Fitting a nanobody to a charged helical face of a Desulfovibrio cation transporter

The site on this Desulfovibrio cation transporter poses a problem of mixed chemistry. Its helices set greasy and aromatic side chains right beside acidic and basic ones, so a binder has to cover the nonpolar patches without burying a charge that has no partner. The binder here is a 118-residue nanobody. Every structure and outcome below comes from computational prediction, and none has been checked by experiment.

The target sequence, which may be one domain of the protein: MEMLSFARYVRSFIPGRVRVRHPALRKPAVASEARMRLEGMRGIQSVEVNTETGSALILYNAKELTQDELIAEGVVWARWLNTKG

The starting design: QVQLVESGGGLVQAGGSLRLSCAASRSNIRINAMGWYRQAPGKQRELVADITRRGLAFYADSVKGRFTIARDNAKNTAYLQMNSLKPEDTAVYYCNAFTLANGAKYLWGQGTQVTVSS

In silico complex, binder last:
Amino acid sequence: MEMLSFARYVRSFIPGRVRVRHPALRKPAVASEARMRLEGMRGIQSVEVNTETGSALILYNAKELTQDELIAEGVVWARWLNTKG
Amino acid sequence: QVQLVESGGGLVQAGGSLRLSCAASRSNIRINAMGWYRQAPGKQRELVADITRRGLAFYADSVKGRFTIARDNAKNTAYLQMNSLKPEDTAVYYCNAFTLANGAKYLWGQGTQVTVSS
């Protein structure tokens, strides 16, 4: 049974700021690709990845990204990260 | 109730191309993400490609540069263009969709066979 894969990786969430943790982000190559791709996306303001903990802090424009869009993109990101682990 | 209808599979020679389509049976429901998984005999089902409603797309490393995923939001339809096919791409390809309508739900197609001969 597939659950909301994104939700299990969320450490904190408020409008405009989400912190996630995923083991694959401890890999420098994965973290670098994730940071580059996220920073290029419409609505993302900044991305900080800590490879020691595998956590990412993402600041985003809540007027440009709706909650549904963020959830849907989080699901897709989590699926991709799971292929890297 | 929404169903996913897959089409476009078949037999093709190595180096050839195929285009898969996956349409939701109802166009009036919001489908937040669509994608494909594939499964070869004796192997686990693996992600091939995903795309969100905003157009964010991801690819498995094994298909990056050869496959392209796209979607038509008005038709709730996703397309997987598969170029430079290899025998290793032989599998049943399953469409997947994710919707937040009436709670978070995942939908799966019946699968379509893709066979790449050498």
């Amino acid at each position: 049974m597939e659950m909301l894969s994104f939700a299990r990786y969320v450490r904190s969430f408020i409008p405009g700021r989400v912190r996630v943790r995923h083991p694959a982000l401890r890999k420098p190559a994965v973290a670098s690709e994730a940071r580059m791709r996220l920073e290029g996306m419409r609505g993302i303001q900044s991305v900080e990845v800590n490879t020691e903990t595998g956590s990412a802090l993402i600041l985003y424009n809540a007027k440009e990204l709706t909650q549904d869009e963020l959830i849907a993109e989080g699901v897709v990101w989590a699926r991709w990260l799971n292929t890297k682990g | 109730q929404v169903q996913l209808v897959e089409s476009g599979g078949g037999l093709v020679q190595a180096g050839g191309s195929l285009r898969l389509s996956c349409a939701a049976s109802r166009s009036n429901i919001r489908i937040n993400a669509m994608g494909w998984y594939r499964q070869a005999p004796g192997k686990q089902r693996e992600l091939v490609a995903d795309i969100t409603r905003r157009g964010l797309a991801f690819y498995a490393d094994s298909v990056k540069g050869r496959f392209t995923i796209a979607r038509d939001n008005a038709k709730n339809t996703a397309y997987l263009q598969m170029n430079s096919l290899k025998p290793e791409d032989t599998a049943v390809y399953y469409c997947n969709a994710f919707t937040l309508a009436n709670g978070a739900k995942y939908l799966w197609g019946q699968g379509t066979q893709v066979t790449v001969s050498s």

Residues are numbered sequentially along each chain, without an antibody numbering scheme. In the starting model, the binder's CDR2 lies across target E73, V76, W77 and W80, while CDR3 reaches target D68, I71, V75 and the N-terminus. Framework residues meet target E33, R79, T83 and K84. Each variant is made from the best design so far, initially the starting design, and compared with it.

The first variant combines R54→N, A57→Q and F58→K in CDR2, and its predicted binding is judged far worse. In the starting design, binder R54 forms a salt bridge with target E73, the backbone of binder A57 hydrogen-bonds to target R37, and binder F58 rests against target R37, V76, W77 and W80. The variant cannot be placed reliably on the target. Removing a salt bridge and putting a charge on a largely nonpolar patch are both plausible causes.

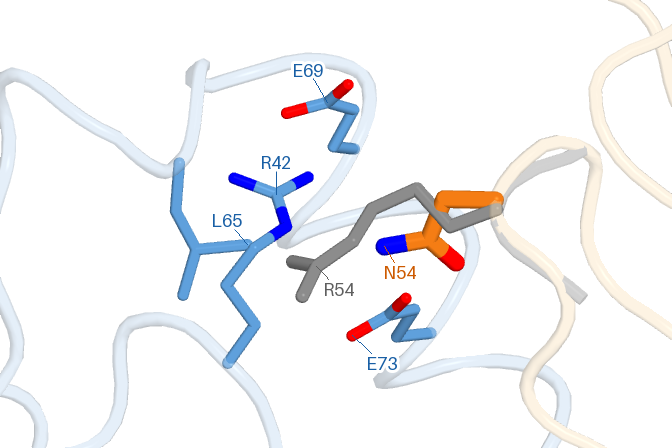
R54→N near target R42, L65, E69 and E73, with the variant laid onto the earlier pose and, as in all close-ups, the old side chain gray, the new one orange and target residues blue. Here and below, any dashes link polar atoms that lie close in one sampled model; the text goes by what most predictions agree on, which may be fewer bonds.

A101→E, in CDR3, has essentially no effect on predicted binding. Neither alanine nor glutamate keeps a lasting contact with the target, so the new charge probably sits in solvent. Binder N32 and F98 settle against target A72 without evident benefit, and the substitution is not kept.

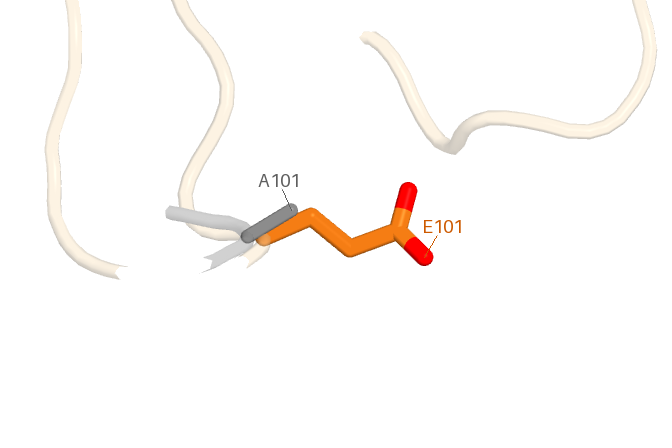
A101→E, with no target residue close enough to be drawn.

The T52→H variant, changed in CDR2, is predicted to perform far worse against the target than the best design so far. The binder's threonine fits against target E73 and V76, and with histidine the model finds no dependable arrangement of the complex. The ring may be too bulky for a spot so close to the helix.

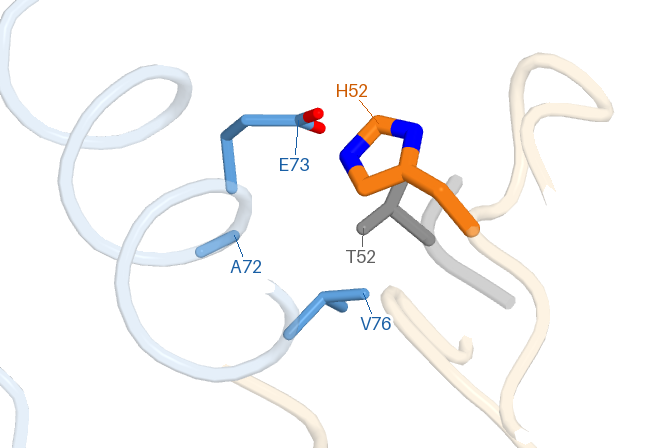
T52→H beside target A72, E73 and V76.

Between the best design so far and a variant with N32→W and F58→Y, the better predicted binder is the former, by a wide margin. Binder N32, in CDR1, only grazes target D68 and A72, whereas binder F58 lies on the patch around target W77 and W80. The variant's position on the target is uncertain. Either the large indole or the added hydroxyl could crowd the interface.

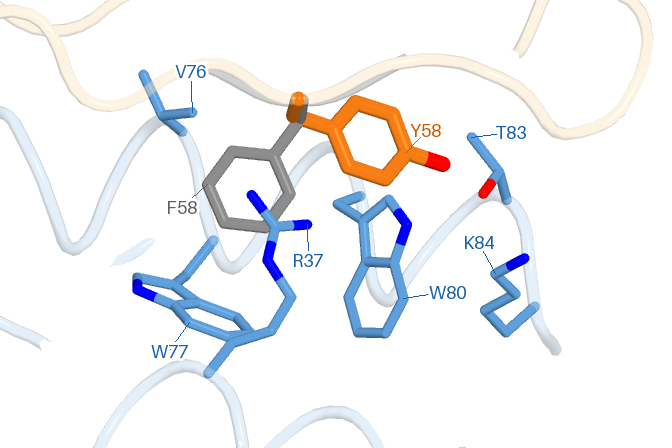
F58→Y, laid onto the earlier pose, among target R37, V76, W77, W80, T83 and K84.

For R54→W with Y106→F, the predicted binding outlook is strongly negative. The binder's tryptophan touches target M41, R42, L65 and E69, but gives up arginine's salt bridge to target E73 and its hydrogen bond to the target R42 backbone. In CDR3, binder F106 keeps the tyrosine's contacts with target E2 and R79 and adds V75. The lost polar bonds seem the likelier cause, even though binder R53 picks up a salt bridge to target E69.

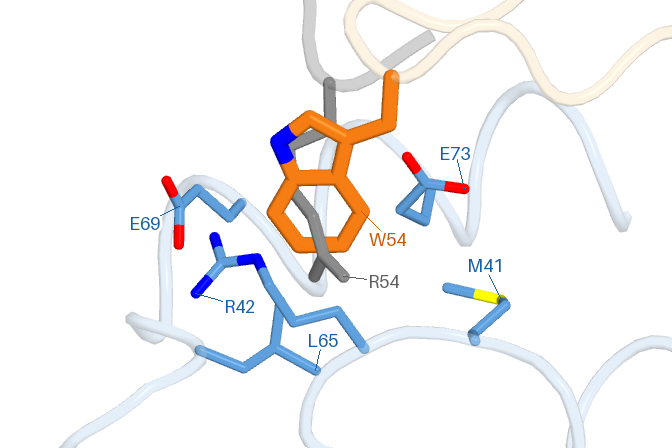
R54→W with target M41, R42, L65, E69 and E73.

A variant with N32→H, L100→E and Y106→H is evaluated next, and its computed binding is much poorer. Binder H32 leans on target A72, and binder H106 trades target E2 and R79 for M3. Binder L100 covers target D68 and I71, but glutamate there holds on to neither, perhaps because D68 repels it. Binder F98 also leaves target I71, so this nonpolar spot loses its cover, though the blame cannot be assigned to one substitution.

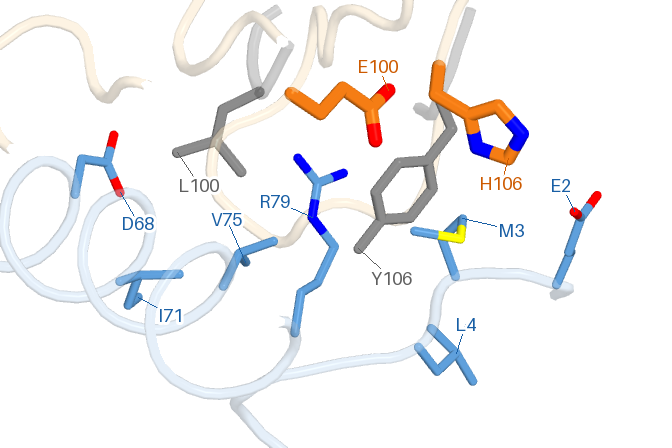
Y106→H and L100→E with target E2, M3, L4, D68, I71, V75 and R79.

L56→N together with A104→D improves predicted binding. Binder L56, in CDR2, lies against target M41, E73 and W77, and asparagine replaces that packing with hydrogen bonds to target R37 and E73. An amide can both donate and accept, which suits a place between opposite charges. In CDR3, binder D104 gives up alanine's contact with target L4, while binder F98 gains target A72. The hydrogen bonds are an appealing explanation, but neither substitution is tested alone. Both are carried forward.

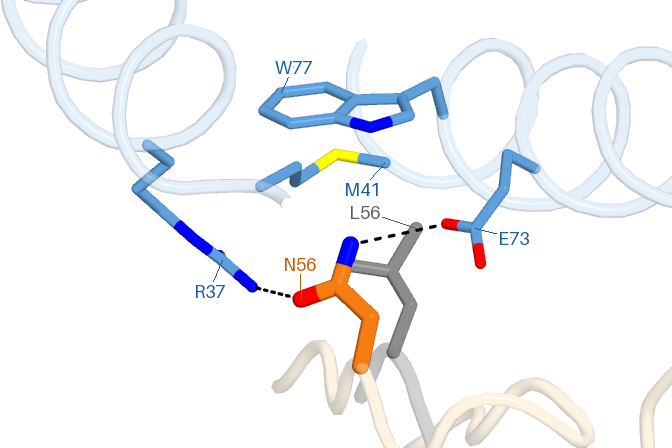
L56→N with target R37, M41, E73 and W77.

With R30→K, A57→T and N102→S, the next variant is expected to perform better against the target than the best design so far. Binder positions 30, in CDR1, and 102, in CDR3, make no persistent contact before or after, and binder T57 keeps the backbone hydrogen bond to target R37. Elsewhere, binder F98 meets target L4 and binder Y106 hydrogen-bonds to the target S5 backbone. The substituted residues' own contacts do not explain the gain. All three are kept.

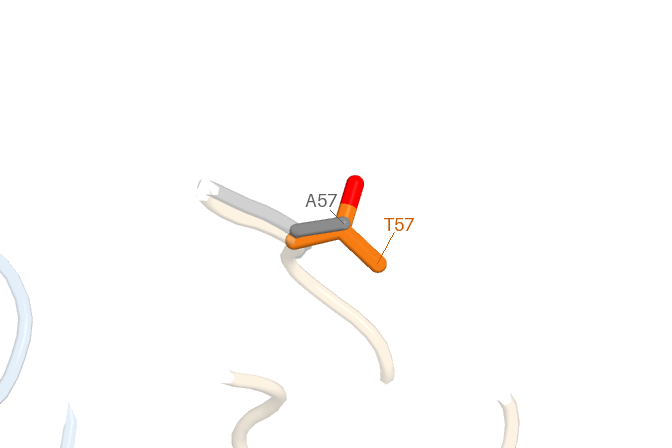
A57→T, with no target residue near enough to be shown.

Of the best design so far and a variant with R54→Y and N56→Q, the former is by far the better predicted binder. By now binder R54 forms salt bridges with target E69 and E73 and hydrogen-bonds to the backbones of target R42 and E64. Tyrosine hydrogen-bonds to target E69 and touches M41, L65 and E73, but carries no charge. The longer binder Q56 bonds to target R37 in place of E73. Target E73 thus loses polar partners at both positions, which may account for the drop.

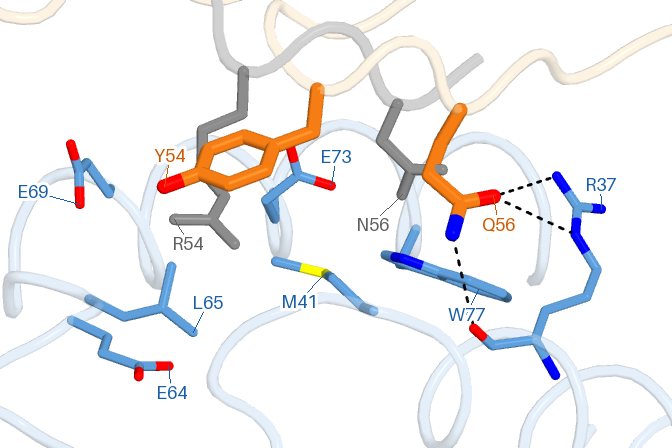
R54→Y and N56→Q with target R37, M41, E64, L65, E69, E73 and W77.

For T52→N with N56→R, the modelled binding outlook is sharply unfavorable. Binder T52 and N56 both hydrogen-bond to target E73 in the best design so far, and the variant yields no trustworthy complex. Arginine could in principle pair with that glutamate, but it is long and might be repelled by target R37. Asparagine at binder position 52 also lacks threonine's methyl group.

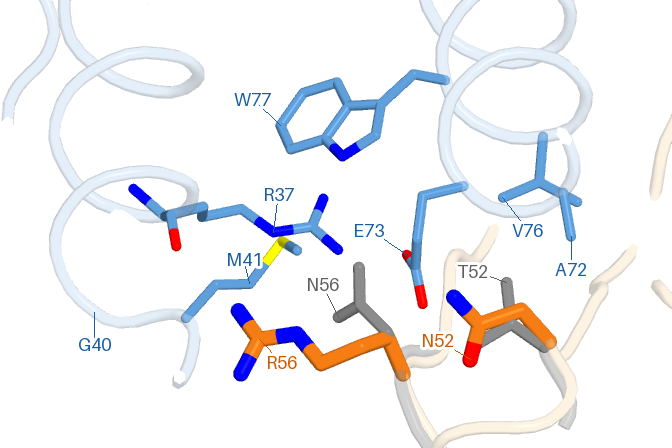
N56→R and T52→N, laid onto the earlier pose, with target R37, M41, E73, V76 and W77.

T52→S is assessed alone, and its predicted binding is judged far worse. The binder's serine retains the hydrogen bond to target E73 but no longer nestles against E73 and V76. Nearby, binder R54 loses its bond to the target E64 backbone and its packing against E69. Serine is threonine minus a methyl group, so that methyl appears to fill a small space and help seat the loop.

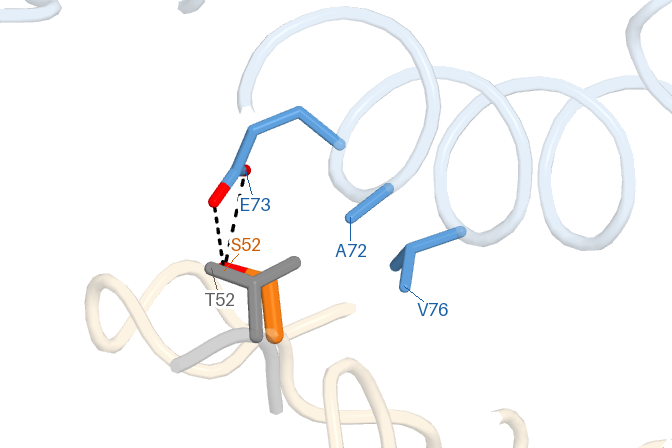
T52→S beside target A72, E73 and V76.

D50→N greatly weakens predicted binding. Binder D50, at the start of CDR2, touches target V76 and forms a salt bridge with target R79. Asparagine is nearly the same shape but neutral, and the model can no longer settle on a binding position. This points to the negative charge as the important feature.

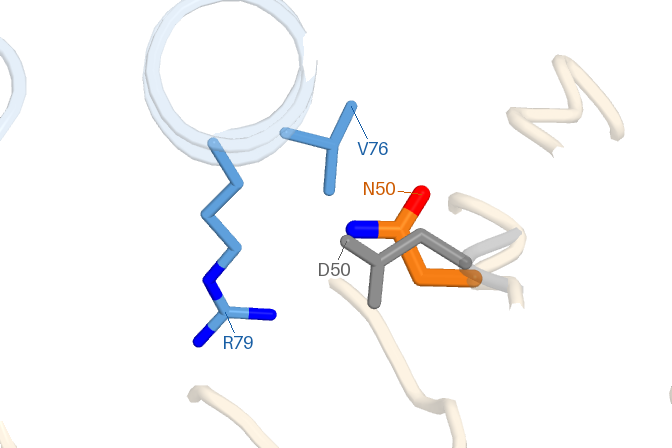
D50→N, laid onto the earlier pose, with target V76 and R79.

Against the target, the variant with T52→I, R54→T and N96→D is computed to do much worse than the best design so far. No reliable complex emerges, so only the old contacts can be read. Isoleucine lacks the hydroxyl that binder T52 offers target E73, and threonine has neither the reach nor the charge of binder R54. The third substitution alters binder N96, a CDR3 residue hydrogen-bonded to target R79.

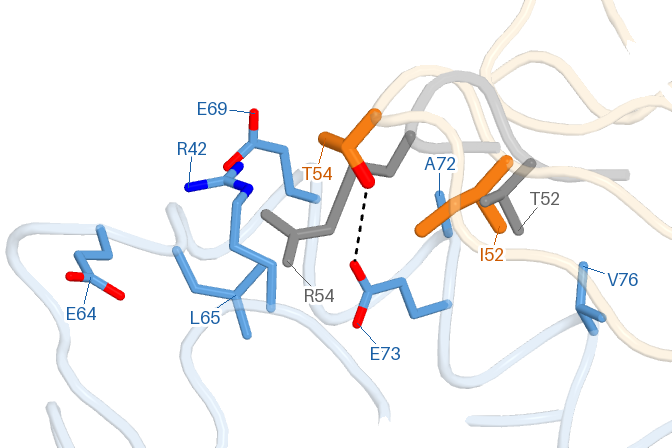
R54→T and T52→I with target R42, E64, L65, E69, A72, E73 and V76.

When the D50→K variant is set beside the best design so far, the latter is much the better predicted binder. Lysine replaces the binder's salt-bridging aspartate with a positive charge facing target R79, and again the placement is uncertain. Repulsion may contribute, but the asparagine result suggests that losing the acid is already enough.

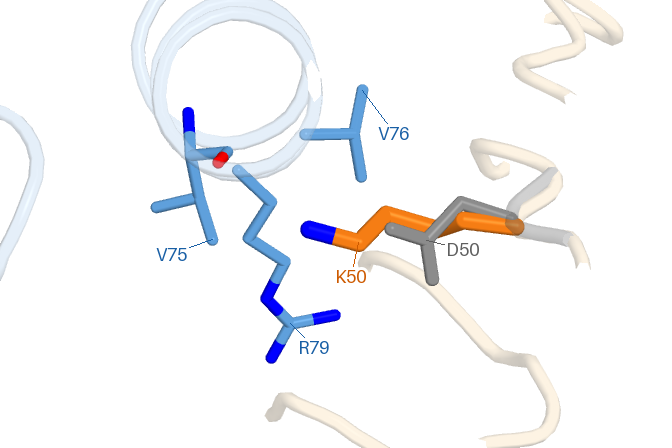
D50→K, laid onto the earlier pose, with target V75, V76 and R79.

For N96→D alone, the predicted binding outlook is roughly neutral. The binder's hydrogen bond to target R79 becomes a salt bridge, which may add little because binder D50 already pairs with that arginine. The substitution is not kept. Its mildness suggests that the earlier loss with T52→I, R54→T and N96→D arises mainly in CDR2.

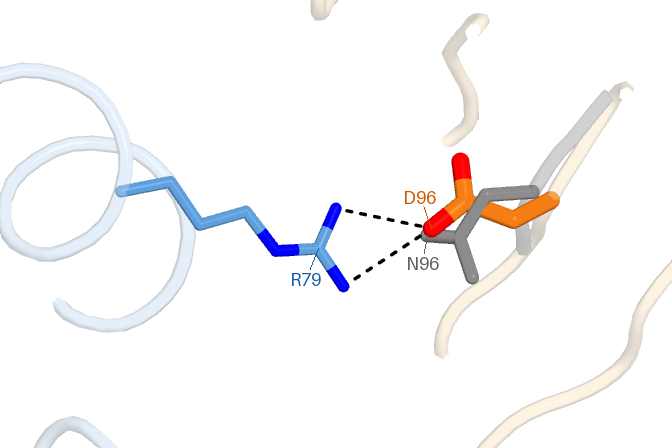
N96→D with target R79.

The F58→L variant is weighed against the best design so far, and its predicted binding comes out better. The binder's leucine keeps contact with target V76, W77 and W80 while letting go of R37. A smaller aliphatic side chain may fit against the tryptophans more easily than a rigid ring does. The substitution is carried forward.

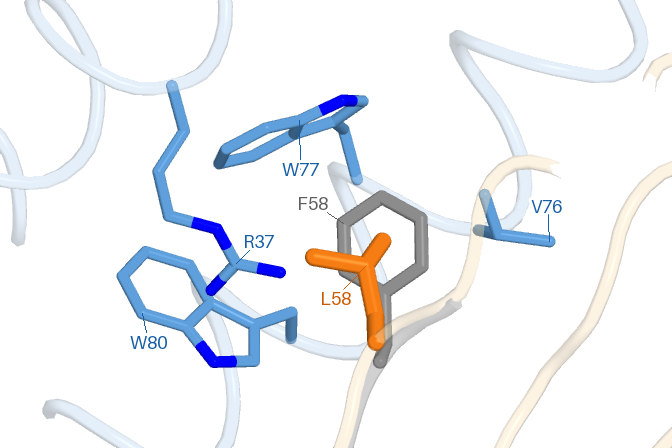
F58→L with target R37, V76, W77 and W80.

L58→M strengthens predicted binding further. The binder's methionine covers target V76, W77 and W80 and reaches R37 again. Binder R54 gains packing with target E73 and binder Y106 with target E2, while binder Y59 loses a backbone hydrogen bond to target W80. Phenylalanine also reaches target R37, so the advantage more likely lies in how a flexible, unbranched chain adapts to the patch. Methionine is kept.

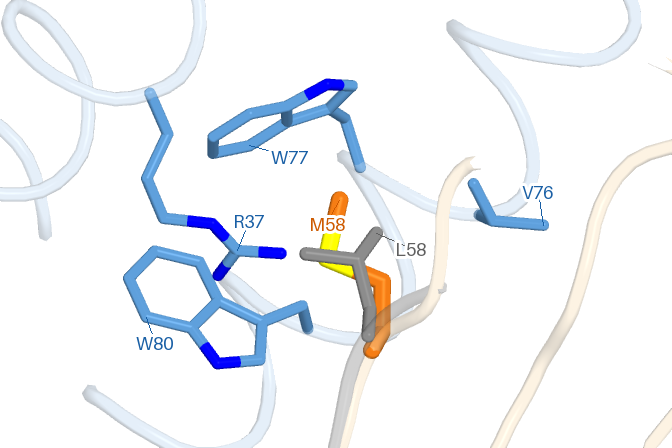
L58→M with target R37, V76, W77 and W80.

This variant is the best design overall. It differs from the start by R30→K, L56→N, A57→T, F58→M, N102→S and A104→D. Its predicted binding is far better than the starting design's, and its interface is modelled with confidence.

The final design: QVQLVESGGGLVQAGGSLRLSCAASRSNIKINAMGWYRQAPGKQRELVADITRRGNTMYADSVKGRFTIARDNAKNTAYLQMNSLKPEDTAVYYCNAFTLASGDKYLWGQGTQVTVSS

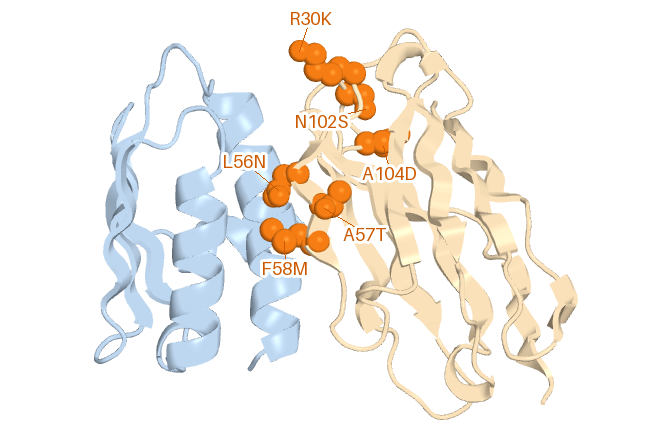
The whole final complex, with the target pale blue, the binder pale orange and the side chains that differ from the start as orange spheres.

On this target, the predictions favor a binder whose CDR2 closely matches the helix running from target E69 to W80. The clearest preferences at binder positions are aspartate at 50, facing target R79, threonine at 52, with a hydroxyl for target E73 and a methyl for V76, and a flexible nonpolar side chain at 58, ideally methionine, over target V76, W77 and W80. Arginine at binder position 54 and asparagine at 56 also appear to suit the target's acidic patch, though both are only ever changed alongside other residues. Binder F98 and L100 cover target I71 in the final model, while binder position 96 accepts amide or acid and 101 tolerates glutamate. The predictions argue against neutralizing or reversing the charge at 50 and against shrinking or enlarging 52, and more tentatively against trading the salt bridges at 54 for aromatic bulk or placing an acid at 100.